The target is a DUF222 domain-containing protein from Pseudoclavibacter.

Target sequence: MVHELVARRRVLDAALVEIAGELLRREGETPRSETVARKAGFRNLPAMFEQVLGVKPVEANTLVKVAEATRERMSVTGEPIPPAYAEVSRAVASGVMSVAQAAAITKGLEQTRNRVDVEDVARAEAELVASAC

Starting nanobody, numbered sequentially along the chain: QVQLVESGGGLVQPGGSLRLSCVDSRSISRTSTINWYRQAPGKERELVAALLGDSKAKYADSVKGRFTISRDNAKNTVYLQMRDLKPEDTAVYYCNLEDKLDPDYDPWGQGTQVTVSS

Here is the predicted structure of the unmutated complex.
Amino acid sequence: MVHELVARRRVLDAALVEIAGELLRREGETPRSETVARKAGFRNLPAMFEQVLGVKPVEANTLVKVAEATRERMSVTGEPIPPAYAEVSRAVASGVMSVAQAAAITKGLEQTRNRVDVEDVARAEAELVASAC
Amino acid sequence: QVQLVESGGGLVQPGGSLRLSCVDSRSISRTSTINWYRQAPGKERELVAALLGDSKAKYADSVKGRFTISRDNAKNTVYLQMRDLKPEDTAVYYCNLEDKLDPDYDPWGQGTQVTVSS
């Protein structure tokens, strides 16, 4: 019973991350005054999720940060750019990683990202994802 | 103390080119909008170009086709490439960051002068 509930929560986590990612994609295409959150009367996307989901600010901020770290991206020429943390993105989407686990990994990697090259970040990400799952 | 730093302004002849840079003393968020404004003497500040995140650029009609906004994520720098400059482009150019996640963080630069004349 607990394992089934955890599996269902992971599916909901993945869906929330996907929705937040899509809203972030839309925000990247609009001025701040015209974002979905602002048109709905919220200060920003985390404030909207805080109200809609009935969660604390830290939880809403965590969701949005994970969504930004894991969403698909587009260049200014319209070419797809993979997520900043593709291994985390796959783990969340497949239901094997929680939002909290994803947040811990991406936060740690962001703190070191400017000090090491891209390949070292990718290798560290893969190791952290494998360890957490 | 966080601020944006513009550079690359100067005096240029009509038809010339300049590239302005905007650097944040801390990393620029990928979700942030970077705006370029300009203000000529006696006129109100006007939006010239915006990079709304890492994928969408918008331009004022007066500069479309001549100005290009771009981003170098490795250098945390946003650029405004200005081509085919005209005397009416003479202004102080400012960059401004609009953080979509932290509305209290929307710093301005001090501006860089662009002068287009013979």
């Amino acid at each position: 019973m607990v394992h089934e509930l955890v599996a269902r929560r992971r599916v909901l986590d993945a869906a929330l991350v996907e929705i937040a990612g899509e809203l972030l994609r839309r925000e990247g295409e609009t001025p701040r005054s015209e974002t979905v959150a602002r048109k709905a009367g919220f200060r920003n996307l985390p404030a909207m999720f805080e109200q809609v989901l009935g969660v604390k600010p830290v939880e809403a901020n965590t969701l949005v940060k994970v969504a930004e770290a894991t969403r698909e991206r587009m260049s200014v020429t319209g070419e797809p750019i993979p997520p900043a943390y593709a291994e985390v993105s796959r783990a969340v989407a497949s239901g094997v990683m929680s939002v909290a686990q994803a947040a811990a990994i991406t936060k740690g990697l962001e703190q070191t990202r400017n000090r090491v090259d891209v390949e070292d970040v990718a290798r560290a990400e893969a190791e952290l994802v494998a360890s957490a799952c | 103390q966080v601020q944006l730093v513009e550079s690359g302004g100067g005096l240029v002849q009509p038809g010339g080119s300049l590239r302005l840079s905007c650097v944040d003393s801390r990393s620029i968020s990928r979700t942030s909008t970077i705006n370029w404004y300009r203000q000529a003497p006696g006129k109100e500040r006007e939006l010239v170009a915006a990079l709304l995140g890492d994928s969408k650029a918008k331009y004022a009609d007066s500069v479309k086709g001549r100005f290009t906004i771009s981003r170098d994520n490795a250098k945390n720098t946003v650029y405004l490439q200005m081509r085919d400059l005209k005397p009416e482009d003479t202004a102080v150019y400012y960059c401004n960051l609009e953080d979509k996640l932290d509305p209290d963080y929307d710093p301005w630069g001090q501006g860089t002068q662009v002068t287009v004349s013979s």

All structures and changes in binding described here are computed, not measured.

## Round 1: P103R

Binder Pro103, in CDR3, rests against target Arg43. What does P103R do?

Prediction: The variant underperforms in silico, and the starting design remains the current lead. No reliable pose emerges, but a positive side chain beside Arg43 is plausibly repelled.

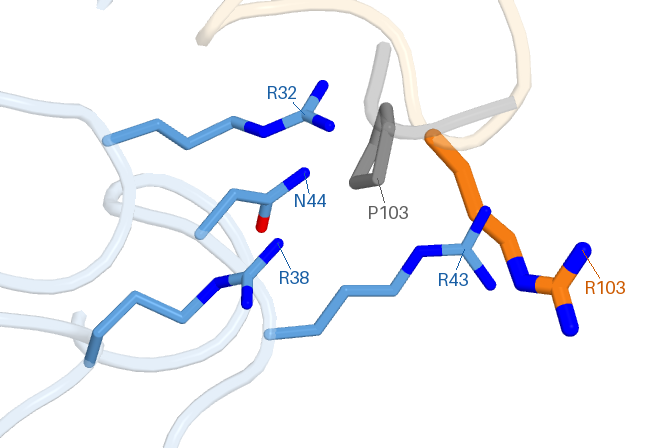
P103R, overlaid on the earlier pose near target Arg38 and Arg43, with the old side chain gray, the new one orange and target residues blue. In every panel, a dashed line is a polar contact in that particular model; the discussion ignores those that don't recur across predictions.

## Round 2: S27N and P103D

Binder Ser27, in CDR1, has no steady target contact, while Pro103 leans on target Arg43. How do S27N and P103D fare together?

Prediction: Predicted binding is greatly improved, and both substitutions enter the current lead. Asn27 hydrogen-bonds to target Glu110 and Arg113, and Asp103 forms salt bridges with target Arg38 and Arg43. Binder Arg30 also moves away from target Arg113, though nearer target Arg71. The added polar pairings may explain the gain, but neither substitution can be credited alone.

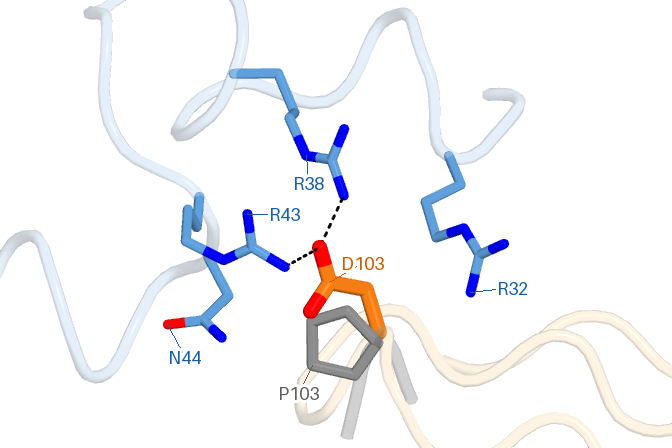
P103D near target Arg32, Arg38, Arg43 and Asn44.

## Round 3: D54Y and D99S

Binder Asp54, in CDR2, forms a salt bridge with target Arg71, lies against target Met74 and hydrogen-bonds to its backbone. In CDR3, the Asp99 backbone bonds to target Arg32. What follows from D54Y with D99S?

Prediction: The pair is computed to be strongly unfavorable, and the complex cannot be modelled reliably. Losing the Asp54 salt bridge is a possible cause, though D99S may contribute.

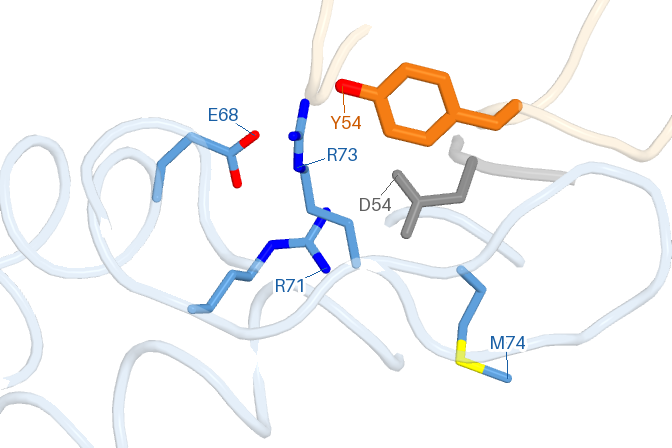
D54Y near target Arg71, Arg73 and Met74.

## Round 4: K100T

Binder Lys100, in CDR3, hydrogen-bonds to the backbone of target Glu27, Gly28 and Thr30 and lies along Arg32 and Thr35. What happens with K100T?

Prediction: Predicted binding is sharply reduced, with no dependable pose. Lysine's long chain can deliver a charged amine to a cluster of backbone carbonyls, and threonine is probably too short to do that job.

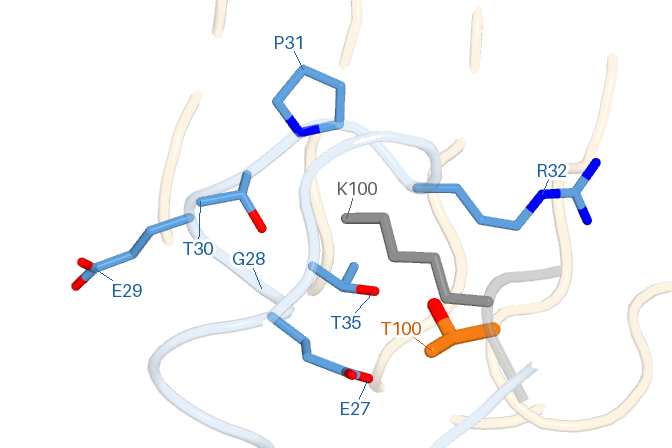
K100T beside target Glu27, Gly28, Thr30, Arg32 and Thr35.

## Round 5: E98S and D104W

In CDR3, binder Glu98 lies against target Arg32 and forms a salt bridge with it, while Asp104 makes no consistent contact. What is the effect of E98S plus D104W?

Prediction: This variant badly underperforms in silico, and its placement is uncertain. Removing acids near an arginine-rich surface could be responsible, as could tryptophan's bulk.

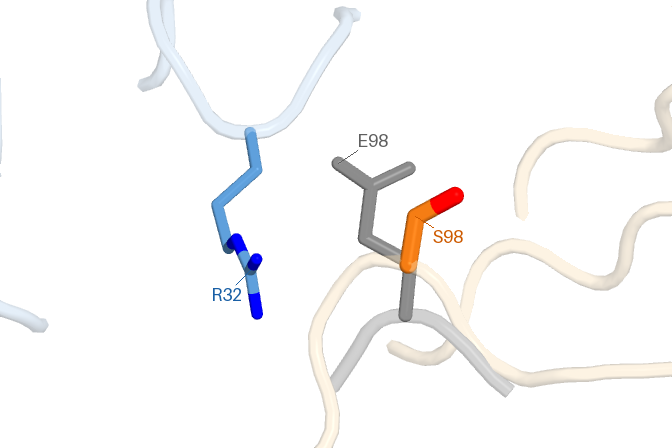
E98S, overlaid on the earlier pose beside target Arg32.

## Round 6: N27S and L52P

Binder Asn27 hydrogen-bonds to target Glu110 and Arg113, and Leu52, in CDR2, sits against target Thr30 and Pro31. How does N27S combine with L52P?

Prediction: The combination is computed to be highly unfavorable and yields no trustworthy pose. Serine may fall short of asparagine's partners, and proline may distort CDR2; their effects cannot be separated.

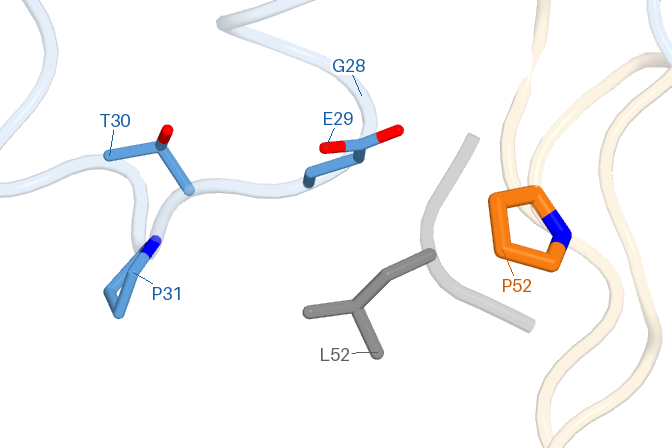
L52P near target Glu29, Thr30 and Pro31.

## Round 7: D54M and D106Q

Binder Asp54 contacts target Arg71 and Met74, and Asp106, in CDR3, forms a salt bridge with target Arg32. What do D54M and D106Q bring?

Prediction: Predicted binding is much reduced, and no pose is well defined. Each substitution neutralizes an arginine's partner, so either could account for the loss.

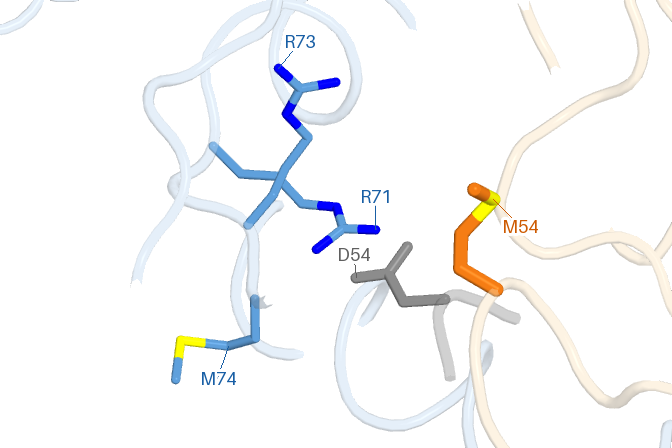
D54M near target Arg71, Arg73 and Met74.

## Round 8: D54Y

Binder Asp54 still pairs with target Arg71 and the Met74 backbone. What does D54Y do by itself?

Prediction: It underperforms in silico by a wide margin. Tyr54 touches target Met74 and Glu29, and binder residues 54 to 56 hydrogen-bond to Glu29. However, the salt bridge disappears, and binder Thr31 loses target Glu27 and Glu68. This substitution could explain round 3 unaided, and the site appears to prefer a small acid.

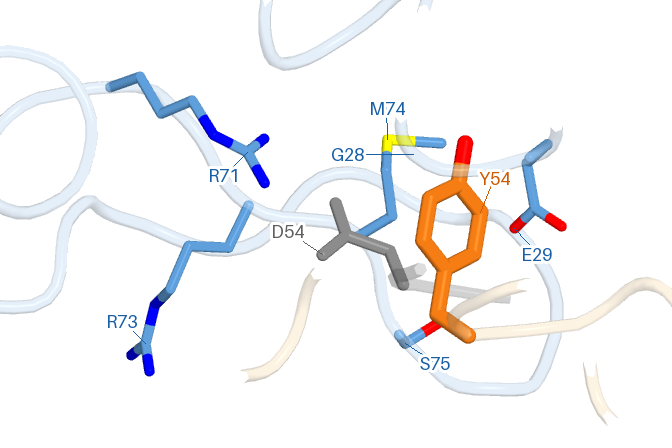
D54Y among target Glu29, Arg71, Arg73 and Met74.

## Round 9: R30D and D102N

Binder Arg30, in CDR1, bonds through its backbone to target Glu68 and reaches the Met74 backbone, but sits near the like charges of target Arg71 and Arg73. Asp102, in CDR3, grazes target Asn44. What comes of R30D with D102N?

Prediction: The pair is computed to be unfavorable. Asp30 gains a salt bridge with target Arg71 but lies close to negative Glu68, and Asn102 has no steady contact. Binder Thr31 loses target Glu27 and Glu68. Reversing the charge may simply exchange one repulsion for another, though D102N could also matter.

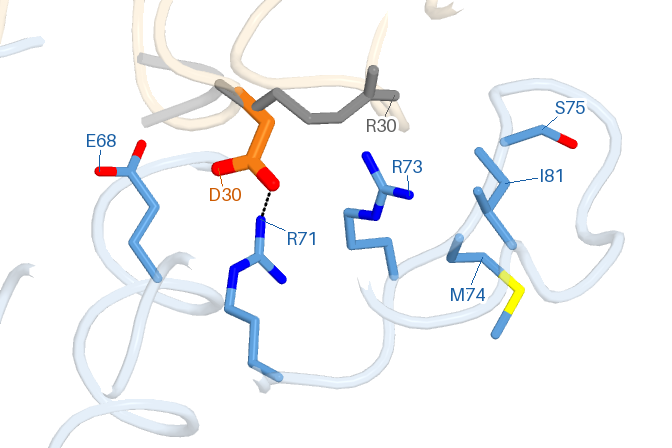
R30D among target Glu68, Arg71, Arg73 and Met74.

## Round 10: N27H and R30Y

Binder Asn27 bonds to target Glu110 and Arg113, while Arg30 lies among target Glu68, Arg71, Arg73 and Met74. How do N27H and R30Y compare?

Prediction: The variant outperforms the current lead in silico and replaces it. His27 retains only the Glu110 bond. Tyr30 keeps the backbone bond to Glu68 and nestles against target Glu68, Arg73 and Ala84. Binder Asp54 switches its salt bridge from target Arg71 to Arg73 and gains a backbone bond with Val76. A neutral ring plausibly suits this patch of mixed charge, although His27 may share the credit.

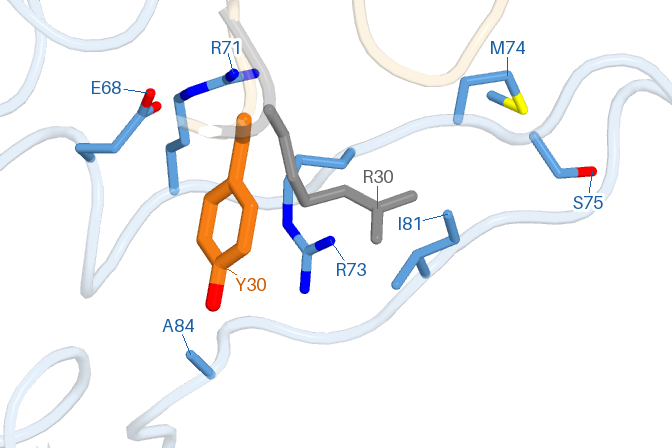
R30Y among target Glu68, Arg71, Arg73 and Ala84.

## Round 11: L52E and S55R

In CDR2, binder Leu52 touches target Thr30, and Ser55 touches target Met74. What results from L52E and S55R?

Prediction: Predicted binding is heavily reduced, with no credible pose. Glu52 would bring negative charge near target Glu29, and Arg55 would add bulk and positive charge near target Arg71. Either might be disruptive.

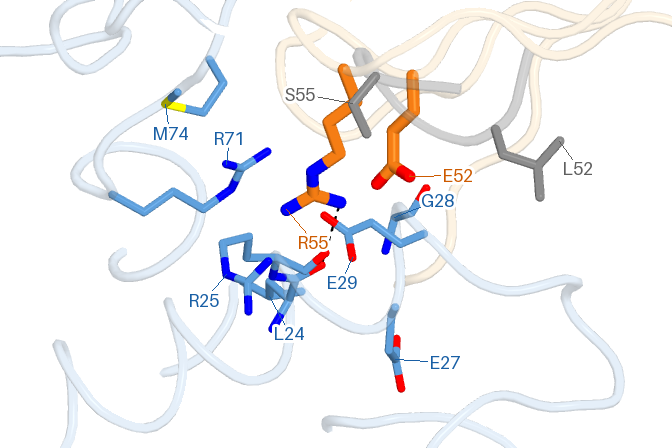
L52E and S55R near target Glu27, Glu29, Arg71 and Met74.

## Round 12: D99N

Binder Asp99 meets target Arg32 through a backbone hydrogen bond. What does D99N change?

Prediction: The substitution is computed to be favorable and joins the current lead. Asn99 preserves the backbone bond, which needs no side-chain charge. Elsewhere, binder Thr31 gains contact with target Glu27 and hydrogen bonds to target Glu68 and Arg71, while binder Asp104 loses a salt bridge with target Arg43. The local contacts do not explain the gain.

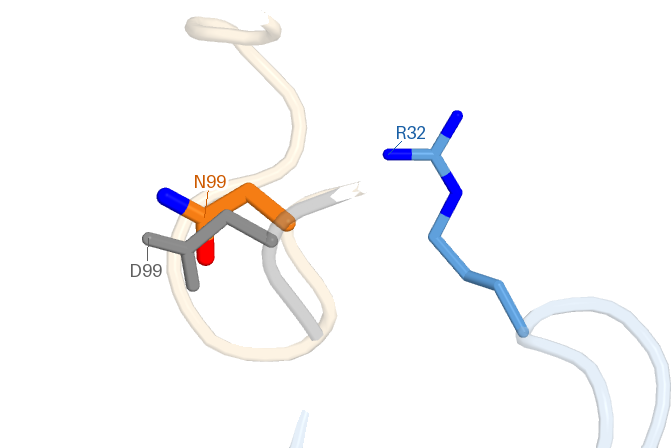
D99N beside target Arg32.

## Round 13: Y30D

Binder Tyr30 lies against target Glu68, Arg73 and Ala84, with a backbone bond to Glu68. How does Y30D fare?

Prediction: Predicted binding is greatly reduced. Asp30 keeps the backbone bond and pairs with target Arg71, but gives up the ring's packing and puts negative charge beside Glu68. Binder Thr31 loses its Glu68 bonds too. As in round 9, the new salt bridge apparently cannot offset the disturbance around Glu68.

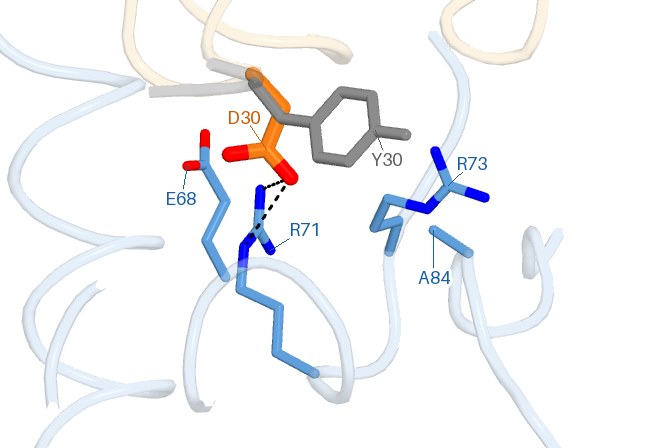
Y30D among target Glu68, Arg71, Arg73 and Ala84.

## Round 14: S55P and L101I

Binder Ser55 only brushes target Glu29 and residues 74 to 76. Leu101, in CDR3, fits against target Leu24 and Val64 and bonds through its backbone to Asn44. What do S55P and L101I do?

Prediction: Together they markedly underperform in silico. Pro55 rests on target Met74, Ser75 and Val76, but binder Asp54 loses its links to target Arg73 and Val76. Ile101 keeps Leu24 and Asn44 but misses Val64. A stiffened CDR2 or isoleucine's different branching could be the cause.

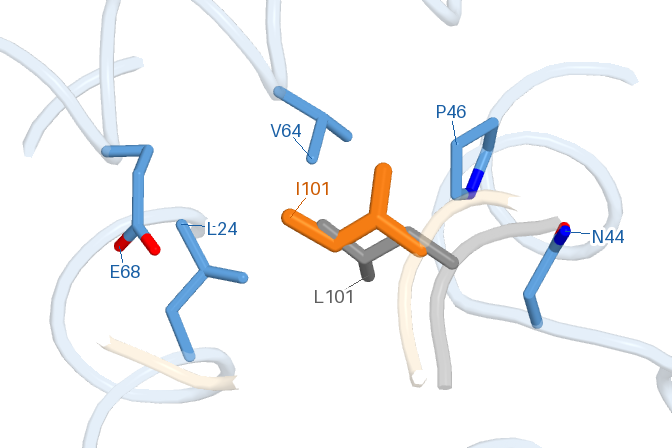
L101I near target Leu24, Asn44, Pro46 and Val64.

## Round 15: D103P

Binder Asp103 forms salt bridges with target Arg38 and Arg43. What happens when D103P restores the original proline?

Prediction: Predicted binding is essentially unchanged, and the current lead keeps Asp103. Pro103 lies against target Arg43 and Asn44, while binder Asp104 takes up a salt bridge with Arg43, which probably compensates. Asp103 therefore seems dispensable in this background.

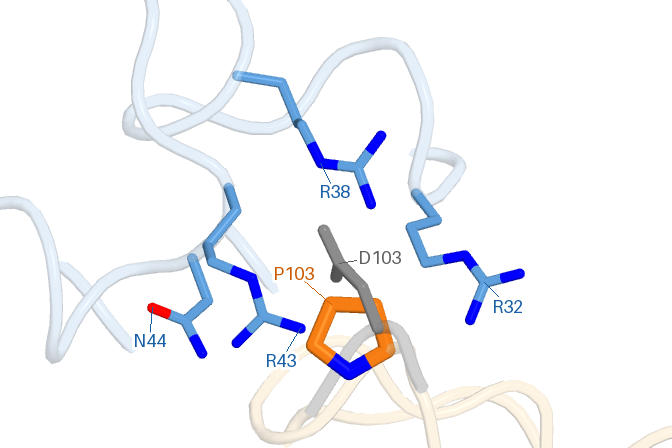
D103P near target Arg38, Arg43 and Asn44.

## What the predictions favor

The best design comes from round 12. It carries S27H, R30Y, D99N and P103D, has a confidently modelled interface and far outperforms the starting nanobody in silico.

Final sequence: QVQLVESGGGLVQPGGSLRLSCVDSRHISYTSTINWYRQAPGKERELVAALLGDSKAKYADSVKGRFTISRDNAKNTVYLQMRDLKPEDTAVYYCNLENKLDDDYDPWGQGTQVTVSS

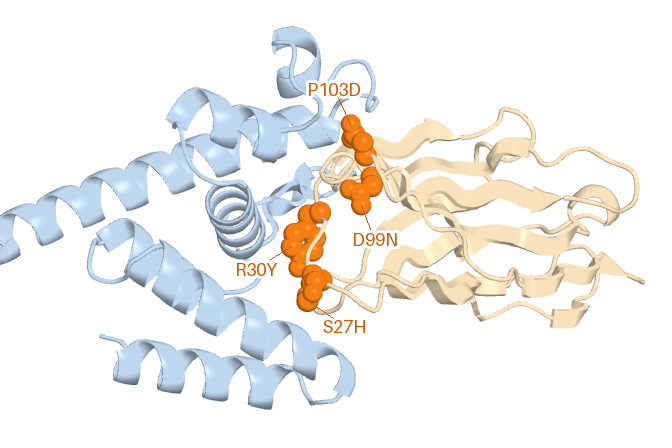
The final complex, with the target pale blue, the binder pale orange and side chains that differ from the start as orange spheres.

In CDR1, the predictions favor a neutral aromatic at binder position 30, against target Glu68, Arg73 and Ala84, with Thr31 hydrogen-bonding nearby. Position 27 accommodates asparagine or histidine facing target Glu110. In CDR2, they favor a small acid at 54 for target Arg71 or Arg73.

In CDR3, they favor a long, positive Lys100 reaching the target backbone at Glu27, Gly28 and Thr30, and asparagine over aspartate at 99. An acid at 103 or 104 can serve target Arg43. Glu98 and Asp106 beside target Arg32, and the hydrophobic Leu52 and Leu101, look worth keeping, though each was changed only alongside another residue.

The clearest things to avoid are aspartate at 30, tyrosine at 54, a short threonine at 100 and arginine at 103. Paired substitutions also caution against proline or added charge at 52 and 55.